Engineer: Which surface does this nanobody cover on its target, a nucleoid-associated protein from Micromonosporaceae?

The target is: MSEPQQPTVEDLVAAGKAFEQQMRTAQAQLGNALVTGRSADGTVVVLASGLGQVKAVQVNPVVFDNRDAAALQDAIMQSIRAAGANAAALAREKMGPIEINLH

The starting binder is: QVQLQESGGGLVQPGGSLRLSCAASGDTFSINLMGWYRQAPGHQRELVAVKDEGDLTIYTESVKGRFTISRDNARKMVYLQMNSLKPEDTAVYYCNAYVPFPGSPETQLPGYWGQGTQVTVSS

Structure prediction before any mutation:
């Protein structure tokens, strides 16, 4: 007759540490991923990590030809929102399946 | 499948210089963004520098002005010139190649890693 497989306290502690390590690994992977967000006119590009940290902003000098601050402001907002959306989409892809797989 | 091979690590005194090299081989068609990460004992792996095949260059703040990333796009080589080295630069340095996320070229994943090259800066 085999003994029932019940977790010990050590088993539960080990499972919790493994989960913490998996979460740290997933966050590191997201932090190392890079996403871009482009304005609709393509003049502004924001580069961010998968965790949403902005790493760089590039602006095409042609935006200064018209001296149109409102158009530049719109392009900046669009690029930030696009980078954030792409980071959020990647986070859902990486964090969601990892949490499910721990069951 | 892409393979990355680092070289150029070693032991130097503070203030010294090293140049790291990384060669990408295999199916490198989709590789555009390459860079360097480092990991010191007890720390998480951190970005040092990243460069695309054009003008995009990113440095972590602690190395700006001291490190220079460059590339040979035809040979899929990336280099890291490290000047004014400090003891806190001691780490294993990893070459990395990003791959585009399928269906979303705006997302670059750190798809391939080298095995690392040790850089030690000590007096």
């Amino acid at each position: 007759m085999s003994e029932p497989q019940q977790p010990t306290v050590e088993d539960l502690v080990a499972a919790g540490k493994a989960f913490e390590q998996q979460m740290r690994t997933a966050q590191a992977q997201l932090g190392n991923a890079l996403v871009t967000g482009r304005s609709a006119d393509g003049t502004v590009v924001v580069l961010a990590s998968g965790l949403g940290q902005v790493k760089a902003v590039q602006v095409n000098p042609v935006v200064f030809d018209n001296r149109d601050a409102a158009a530049l402001q719109d392009a900046i907002m669009q690029s930030i929102r696009a980078a954030g959306a792409n980071a959020a989409a990647l986070a859902r892809e990486k964090m969601g399946p990892i949490e499910i797989n721990l069951h | 499948q892409v393979q990355l091979q680092e070289s150029g690590g070693g032991l130097v005194q503070p203030g010294g210089s090293l140049r790291l090299s990384c060669a990408a081989s295999g199916d490198t068609f989709s590789i555009n963004l390459m860079g360097w990460y480092r990991q010191a004992p007890g720390h998480q792996r951190e970005l040092v520098a990243v460069k695309d095949e054009g003008d995009l260059t990113i440095y972590t703040e602690s190395v700006k002005g001291r490190f220079t990333i460059s590339r040979d796009n035809a040979r899929k080589m990336v280099y890291l010139q490290m000047n004014s080295l400090k003891p806190e630069d001691t780490a294993v340095y990893y070459c990395n190649a990003y791959v585009p996320f399928p269906g979303s070229p705006e997302t670059q994943l750190p798809g391939y890693w080298g095995q690392g090259t040790q850089v030690t800066v000590s007096s």

Analyst: It covers strands bearing the target's Leu34, Thr36, Arg38 and Leu47, plus helical residues including Leu90 and Glu93. Numbering is sequential along each chain, without an antibody scheme. Every structure and outcome here is computed, and no binding is measured.

Engineer: The starting binder is our reference. Round one puts glutamine in place of Tyr98, a CDR3 residue touching target Leu34. Is that a gain or a loss?

Analyst: Seemingly neither, by prediction, so the reference stays. Glutamine still reaches Leu34, suggesting that this contact needs no ring.

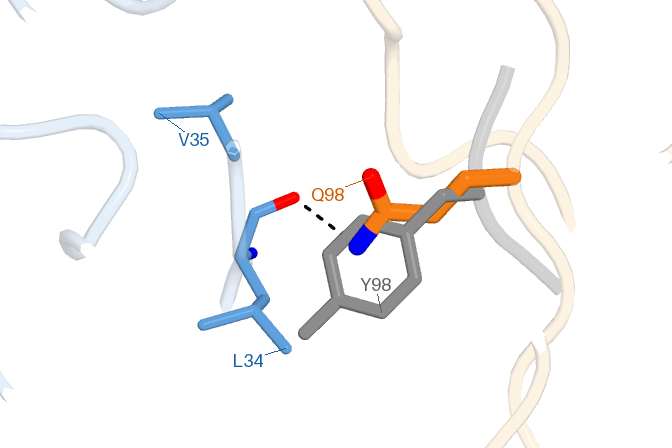
Glutamine (orange) in place of binder Tyr98 (gray), with target Leu34 and Val35 (blue). The close-ups each come from a single predicted structure, whose polar contacts are dashed; the text follows the consensus of the predictions, so the two can differ.

Engineer: CDR2's Leu56 touches target Leu47, and CDR3's Leu109 touches target Leu90 and Lys94. With glutamate in place of Leu56 and tyrosine in place of Leu109, how does binding compare?

Analyst: It is predicted to be worse. No reliable pose emerges, so contacts cannot explain the loss or single out either mutation.

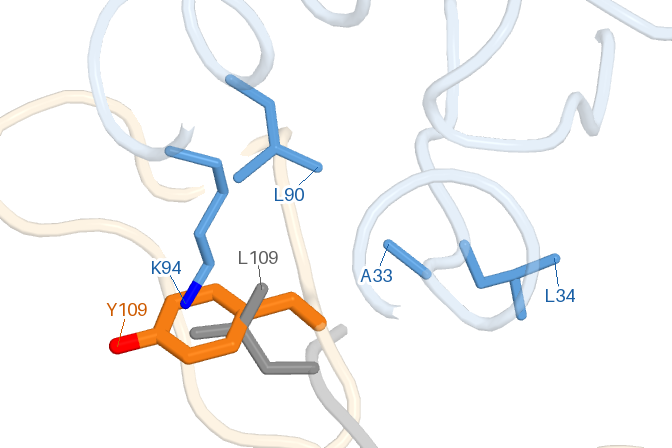
Tyrosine in place of binder Leu109, with target Ala33, Leu34, Leu90 and Lys94.

Engineer: CDR2's Ile58 rests against target Leu47. Would phenylalanine in its place give a firmer hold?

Analyst: Yes, a far firmer predicted hold, and this becomes the reference. The ring keeps Leu47 and adds target Lys55 and Ala56, probably because its broad face covers more of the strands.

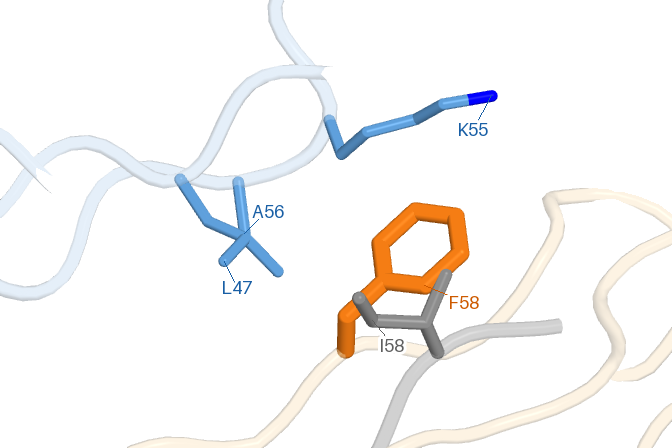
Phenylalanine in place of binder Ile58, with target Leu47, Lys55 and Ala56.

Engineer: CDR2's Val50 touches target Leu34, whose backbone hydrogen-bonds with that of CDR3's Gln108. Weaker or stronger: tryptophan in place of Val50 with leucine in place of Gln108?

Analyst: Much weaker, as modelled. Leucine keeps the bond and lies against Leu34, while tryptophan meets target Leu47 instead, and binder Leu33 loses contact with Leu34. Crowding by tryptophan is plausible, but the mutations are not separated.

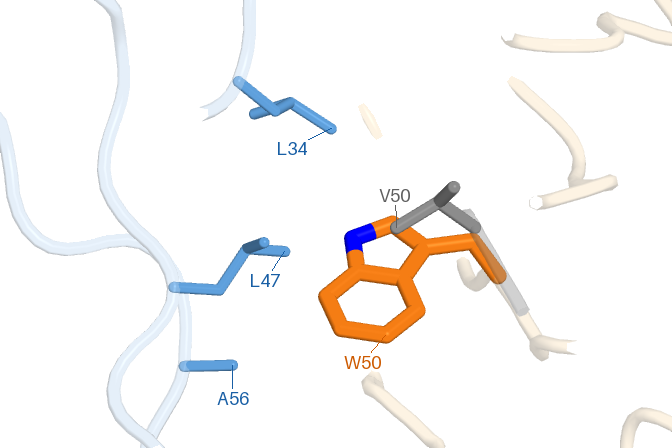
Tryptophan in place of binder Val50, with target Leu34, Leu47 and Ala56.

Engineer: Suppose valine stands in place of Phe58, which spans target Leu47, Lys55 and Ala56. Is the binder poorer?

Analyst: Yes, it is expected to be poorer. Valine loses Lys55, likely through shorter reach, and a new hydrogen bond from binder Thr57's backbone to target Gln58 does not compensate.

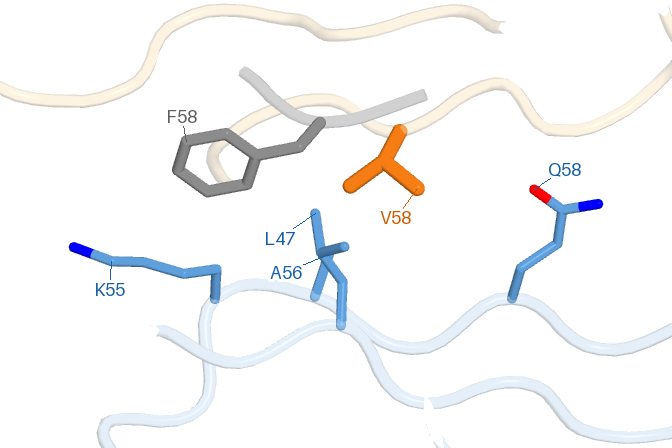
Valine in place of binder Phe58, with target Leu47, Lys55, Ala56 and Gln58.

Engineer: CDR3's Thr107 contacts target Val35 and Leu90. True or false: serine in its place weakens binding.

Analyst: False; predicted binding barely shifts, and the reference keeps threonine. Serine retains Leu90 but loses Val35, so threonine's methyl group seems dispensable.

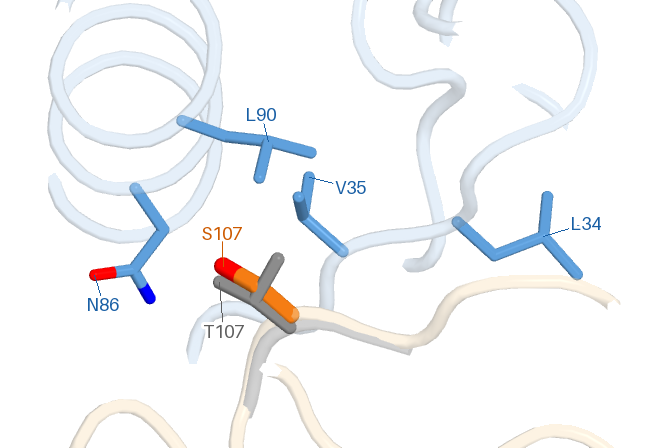
Serine in place of binder Thr107, with target Val35 and Leu90.

Engineer: In CDR2, Leu56 now grazes target Thr36, Val45, Leu47 and Gln58, while Thr57 brushes target Ala56 and Gln58. Is serine in place of Leu56, with leucine in place of Thr57, a gain or a loss?

Analyst: A large predicted loss, with no dependable pose to explain it. Both rounds that make position 56 polar fare badly, hinting that its hydrophobicity matters, though each includes another mutation.

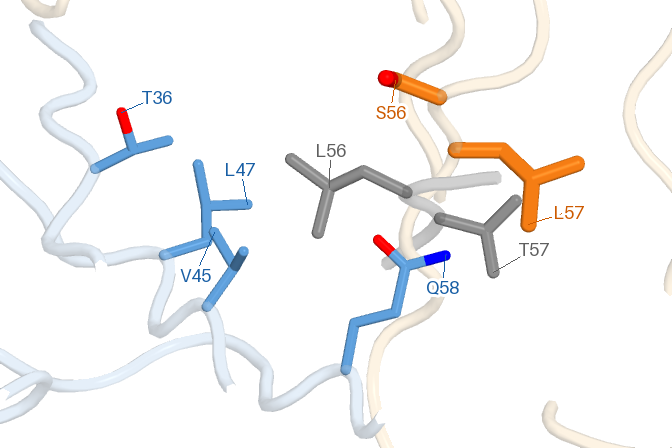
Serine and leucine in place of binder Leu56 and Thr57, with target Thr36, Val45, Leu47 and Gln58.

Engineer: Take tyrosine in place of that lightly engaged Thr57, and glycine in place of Gln108, the backbone partner of target Leu34. How does this compare with the reference?

Analyst: Its computed binding is worse. Tyrosine remains peripheral and glycine keeps the backbone bond, but binder Thr107 loses target Leu90. Glycine may loosen the loop, although either mutation could be responsible.

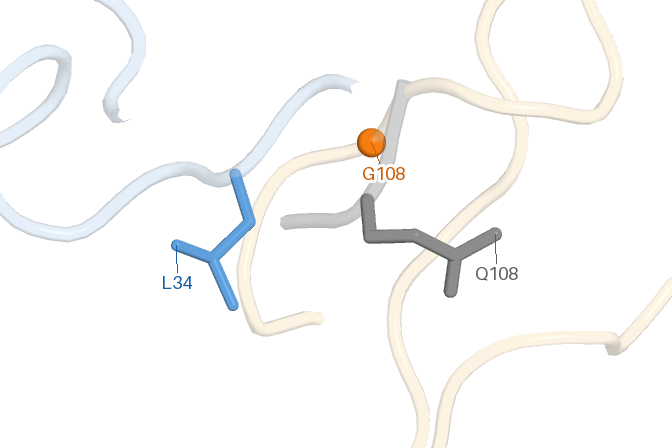
Glycine in place of binder Gln108, with target Leu34.

Engineer: CDR3's Glu106 lies against target Thr36 and Arg38, making backbone and side-chain hydrogen bonds with the first and a salt bridge with the second. Would leucine in its place hold more firmly?

Analyst: No, far less firmly in the prediction. Of those contacts only the backbone bond survives, and binder Phe58 loses target Leu47 and Ala56. The likely cause is the missing carboxylate, which suits a hydroxyl beside a positive charge.

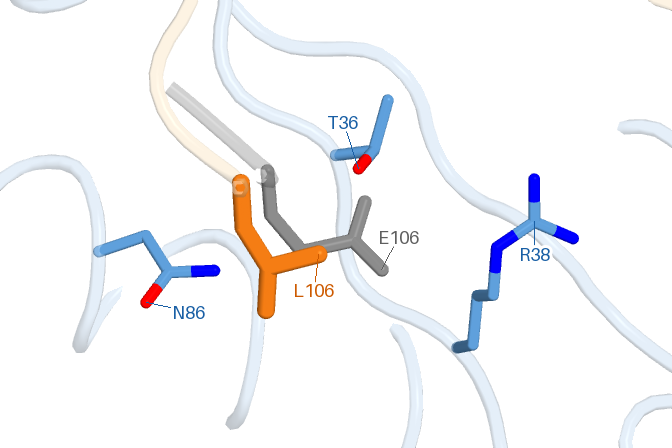
Leucine in place of binder Glu106, with target Thr36, Arg38 and Asn86.

Engineer: CDR3's Ser104 has no lasting target contact. Weaker or stronger: arginine in place of Ser104, with lysine in place of the salt-bridging Glu106?

Analyst: Weaker, as predicted here. Arginine touches target Ala89 and forms a salt bridge with target Glu93. Lysine keeps the backbone bond but brings positive charge near target Arg38, and that repulsion may outweigh arginine's contacts.

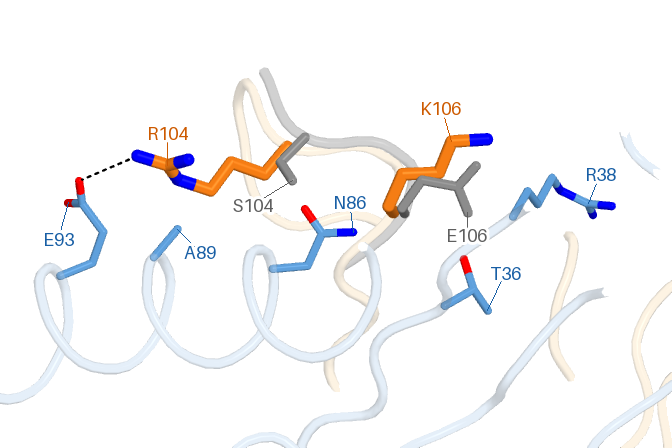
Arginine and lysine in place of binder Ser104 and Glu106, with target Arg38, Ala89 and Glu93.

Engineer: Suppose the only mutation is isoleucine in place of Gln108, which bonds to target Leu34's backbone. Is the binder poorer?

Analyst: Yes, much poorer by prediction. Isoleucine touches target Thr36, the backbone bond disappears, and binder Leu33 loses Leu34. Branching next to the backbone may disturb the loop's pairing with the target strand.

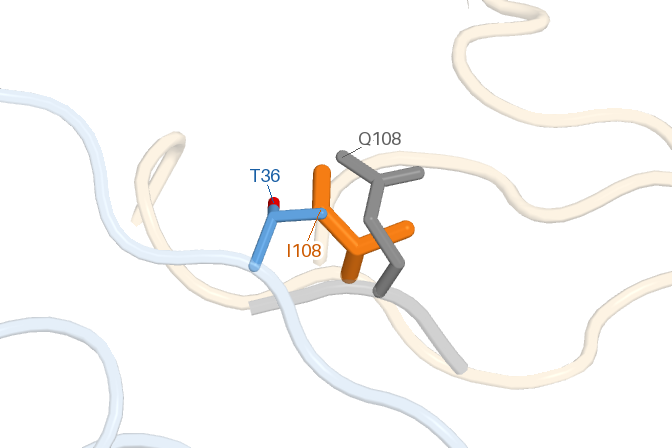
Isoleucine in place of binder Gln108, with target Thr36.

Engineer: True or false: leucine in place of Phe58, which covers target Leu47, Lys55 and Ala56, weakens binding.

Analyst: True, modelled binding weakens. Leucine reaches the same residues, so the contacts alone do not explain it. A flat ring may simply fit more closely.

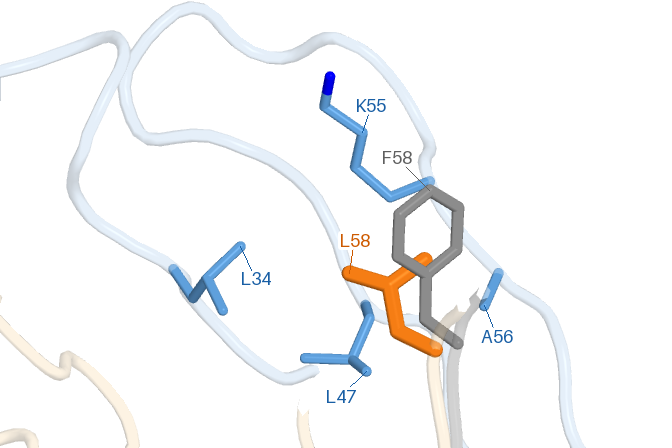
Leucine in place of binder Phe58, with target Leu47, Lys55 and Ala56.

Engineer: Binder Thr107 touches target Val35 and Leu90, and binder Gln108 pairs with target Leu34. Is serine in place of Thr107, with phenylalanine in place of Gln108, a gain or a loss?

Analyst: A predicted gain, and both join the reference. Serine keeps only Leu90, while phenylalanine preserves the backbone bond and settles against Leu34. Since serine alone changes little, the ring probably supplies the benefit, offering a flat hydrophobic face without isoleucine's branching.

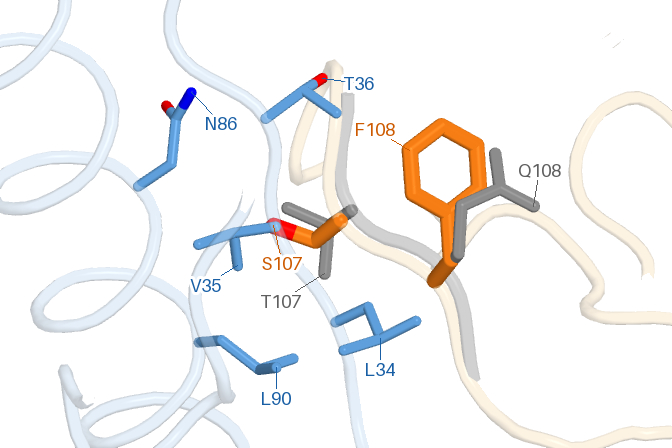
Serine and phenylalanine in place of binder Thr107 and Gln108, with target Leu34, Val35 and Leu90.

Engineer: CDR1's Leu33 touches target Leu34. With phenylalanine in place of Leu33, how does binding compare?

Analyst: It is predicted to be better, making this the reference. The ring keeps Leu34 and adds target Thr36 and Leu47, plausibly filling space across the strands.

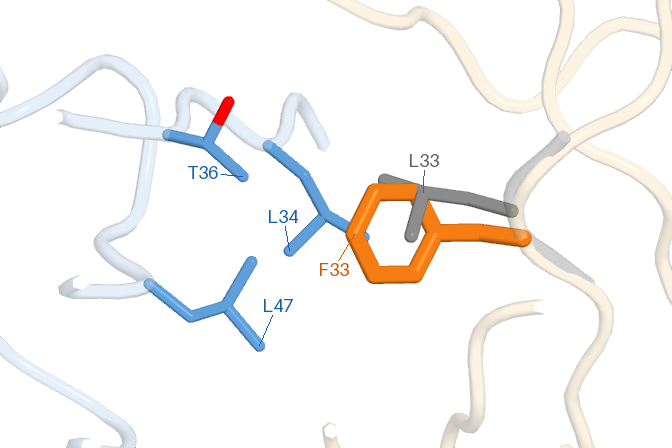
Phenylalanine in place of binder Leu33, with target Leu34, Thr36 and Leu47.

Engineer: Binder Phe58 now rests only on target Lys55, and binder Tyr98 on target Leu34. Would tyrosine in place of Phe58, with tryptophan in place of Tyr98, hold more firmly?

Analyst: No, the expected hold is about the same, so neither is kept. Both contacts persist, and tryptophan and binder Tyr37 gain hydrogen bonds to target Asn32 without evident benefit. These aromatic swaps seem tolerated, though opposing effects could cancel.

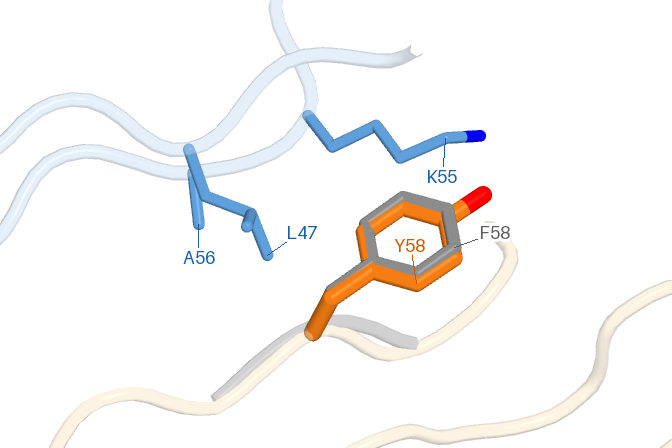
Tyrosine in place of binder Phe58, with target Leu47, Lys55 and Ala56.

Engineer: CDR3's Pro105 skims target Asn86, while its neighbour Glu106 still bonds with target Thr36 and Arg38. Weaker or stronger: tyrosine in place of Pro105 with leucine in place of Glu106?

Analyst: Weaker, as computed. Tyrosine finds no stable partner. Leucine keeps the backbone bond and touches Asn86 but forfeits glutamate's hydrogen bond and salt bridge, a likely cause given the earlier loss with leucine alone.

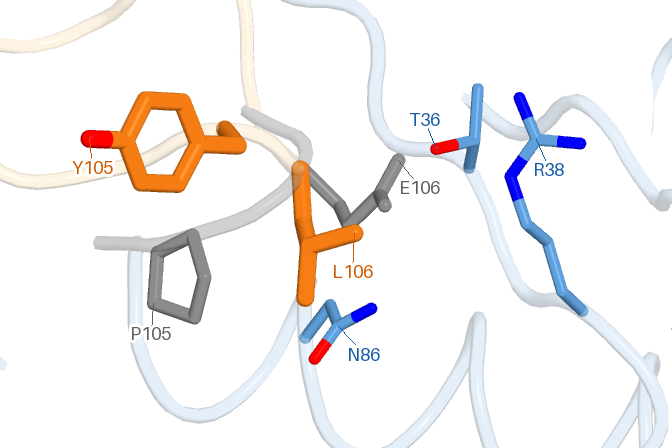
Tyrosine and leucine in place of binder Pro105 and Glu106, with target Thr36, Arg38 and Asn86.

Engineer: Which design is best overall?

Analyst: The one with phenylalanine in place of Leu33, Ile58 and Gln108, and serine in place of Thr107. It is predicted to bind far better than the start, with a confidently modelled interface.

Its sequence is: QVQLQESGGGLVQPGGSLRLSCAASGDTFSINFMGWYRQAPGHQRELVAVKDEGDLTFYTESVKGRFTISRDNARKMVYLQMNSLKPEDTAVYYCNAYVPFPGSPESFLPGYWGQGTQVTVSS

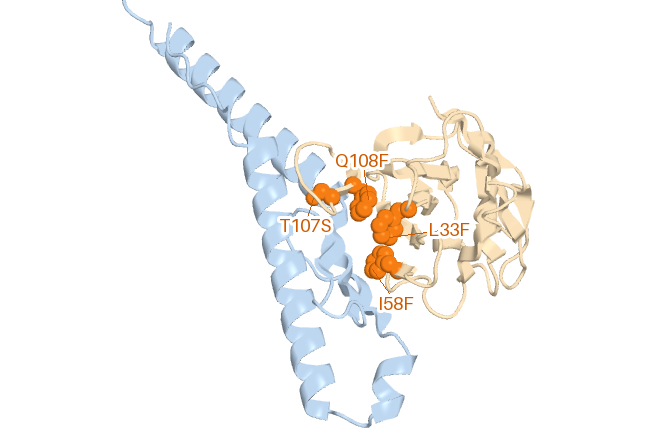
The final complex, with the target pale blue, the binder pale orange and mutated side chains as orange spheres.

Engineer: What does this target want from a binder?

Analyst: The predictions favor aromatic rings at binder positions 33, 58 and 108, covering target Leu34, Thr36, Leu47 and Lys55. They favor glutamate at binder position 106 for target Thr36 and Arg38, with CDR3's backbone paired to target Leu34 and Thr36. Binder position 107 accepts serine or threonine against target Leu90.

In the binder, they disfavor aliphatic residues at 58, isoleucine at 108 and losing the negative charge at 106. Polar residues at 56, tryptophan at 50 and glycine at 108 also look risky, though that evidence comes only from paired mutations.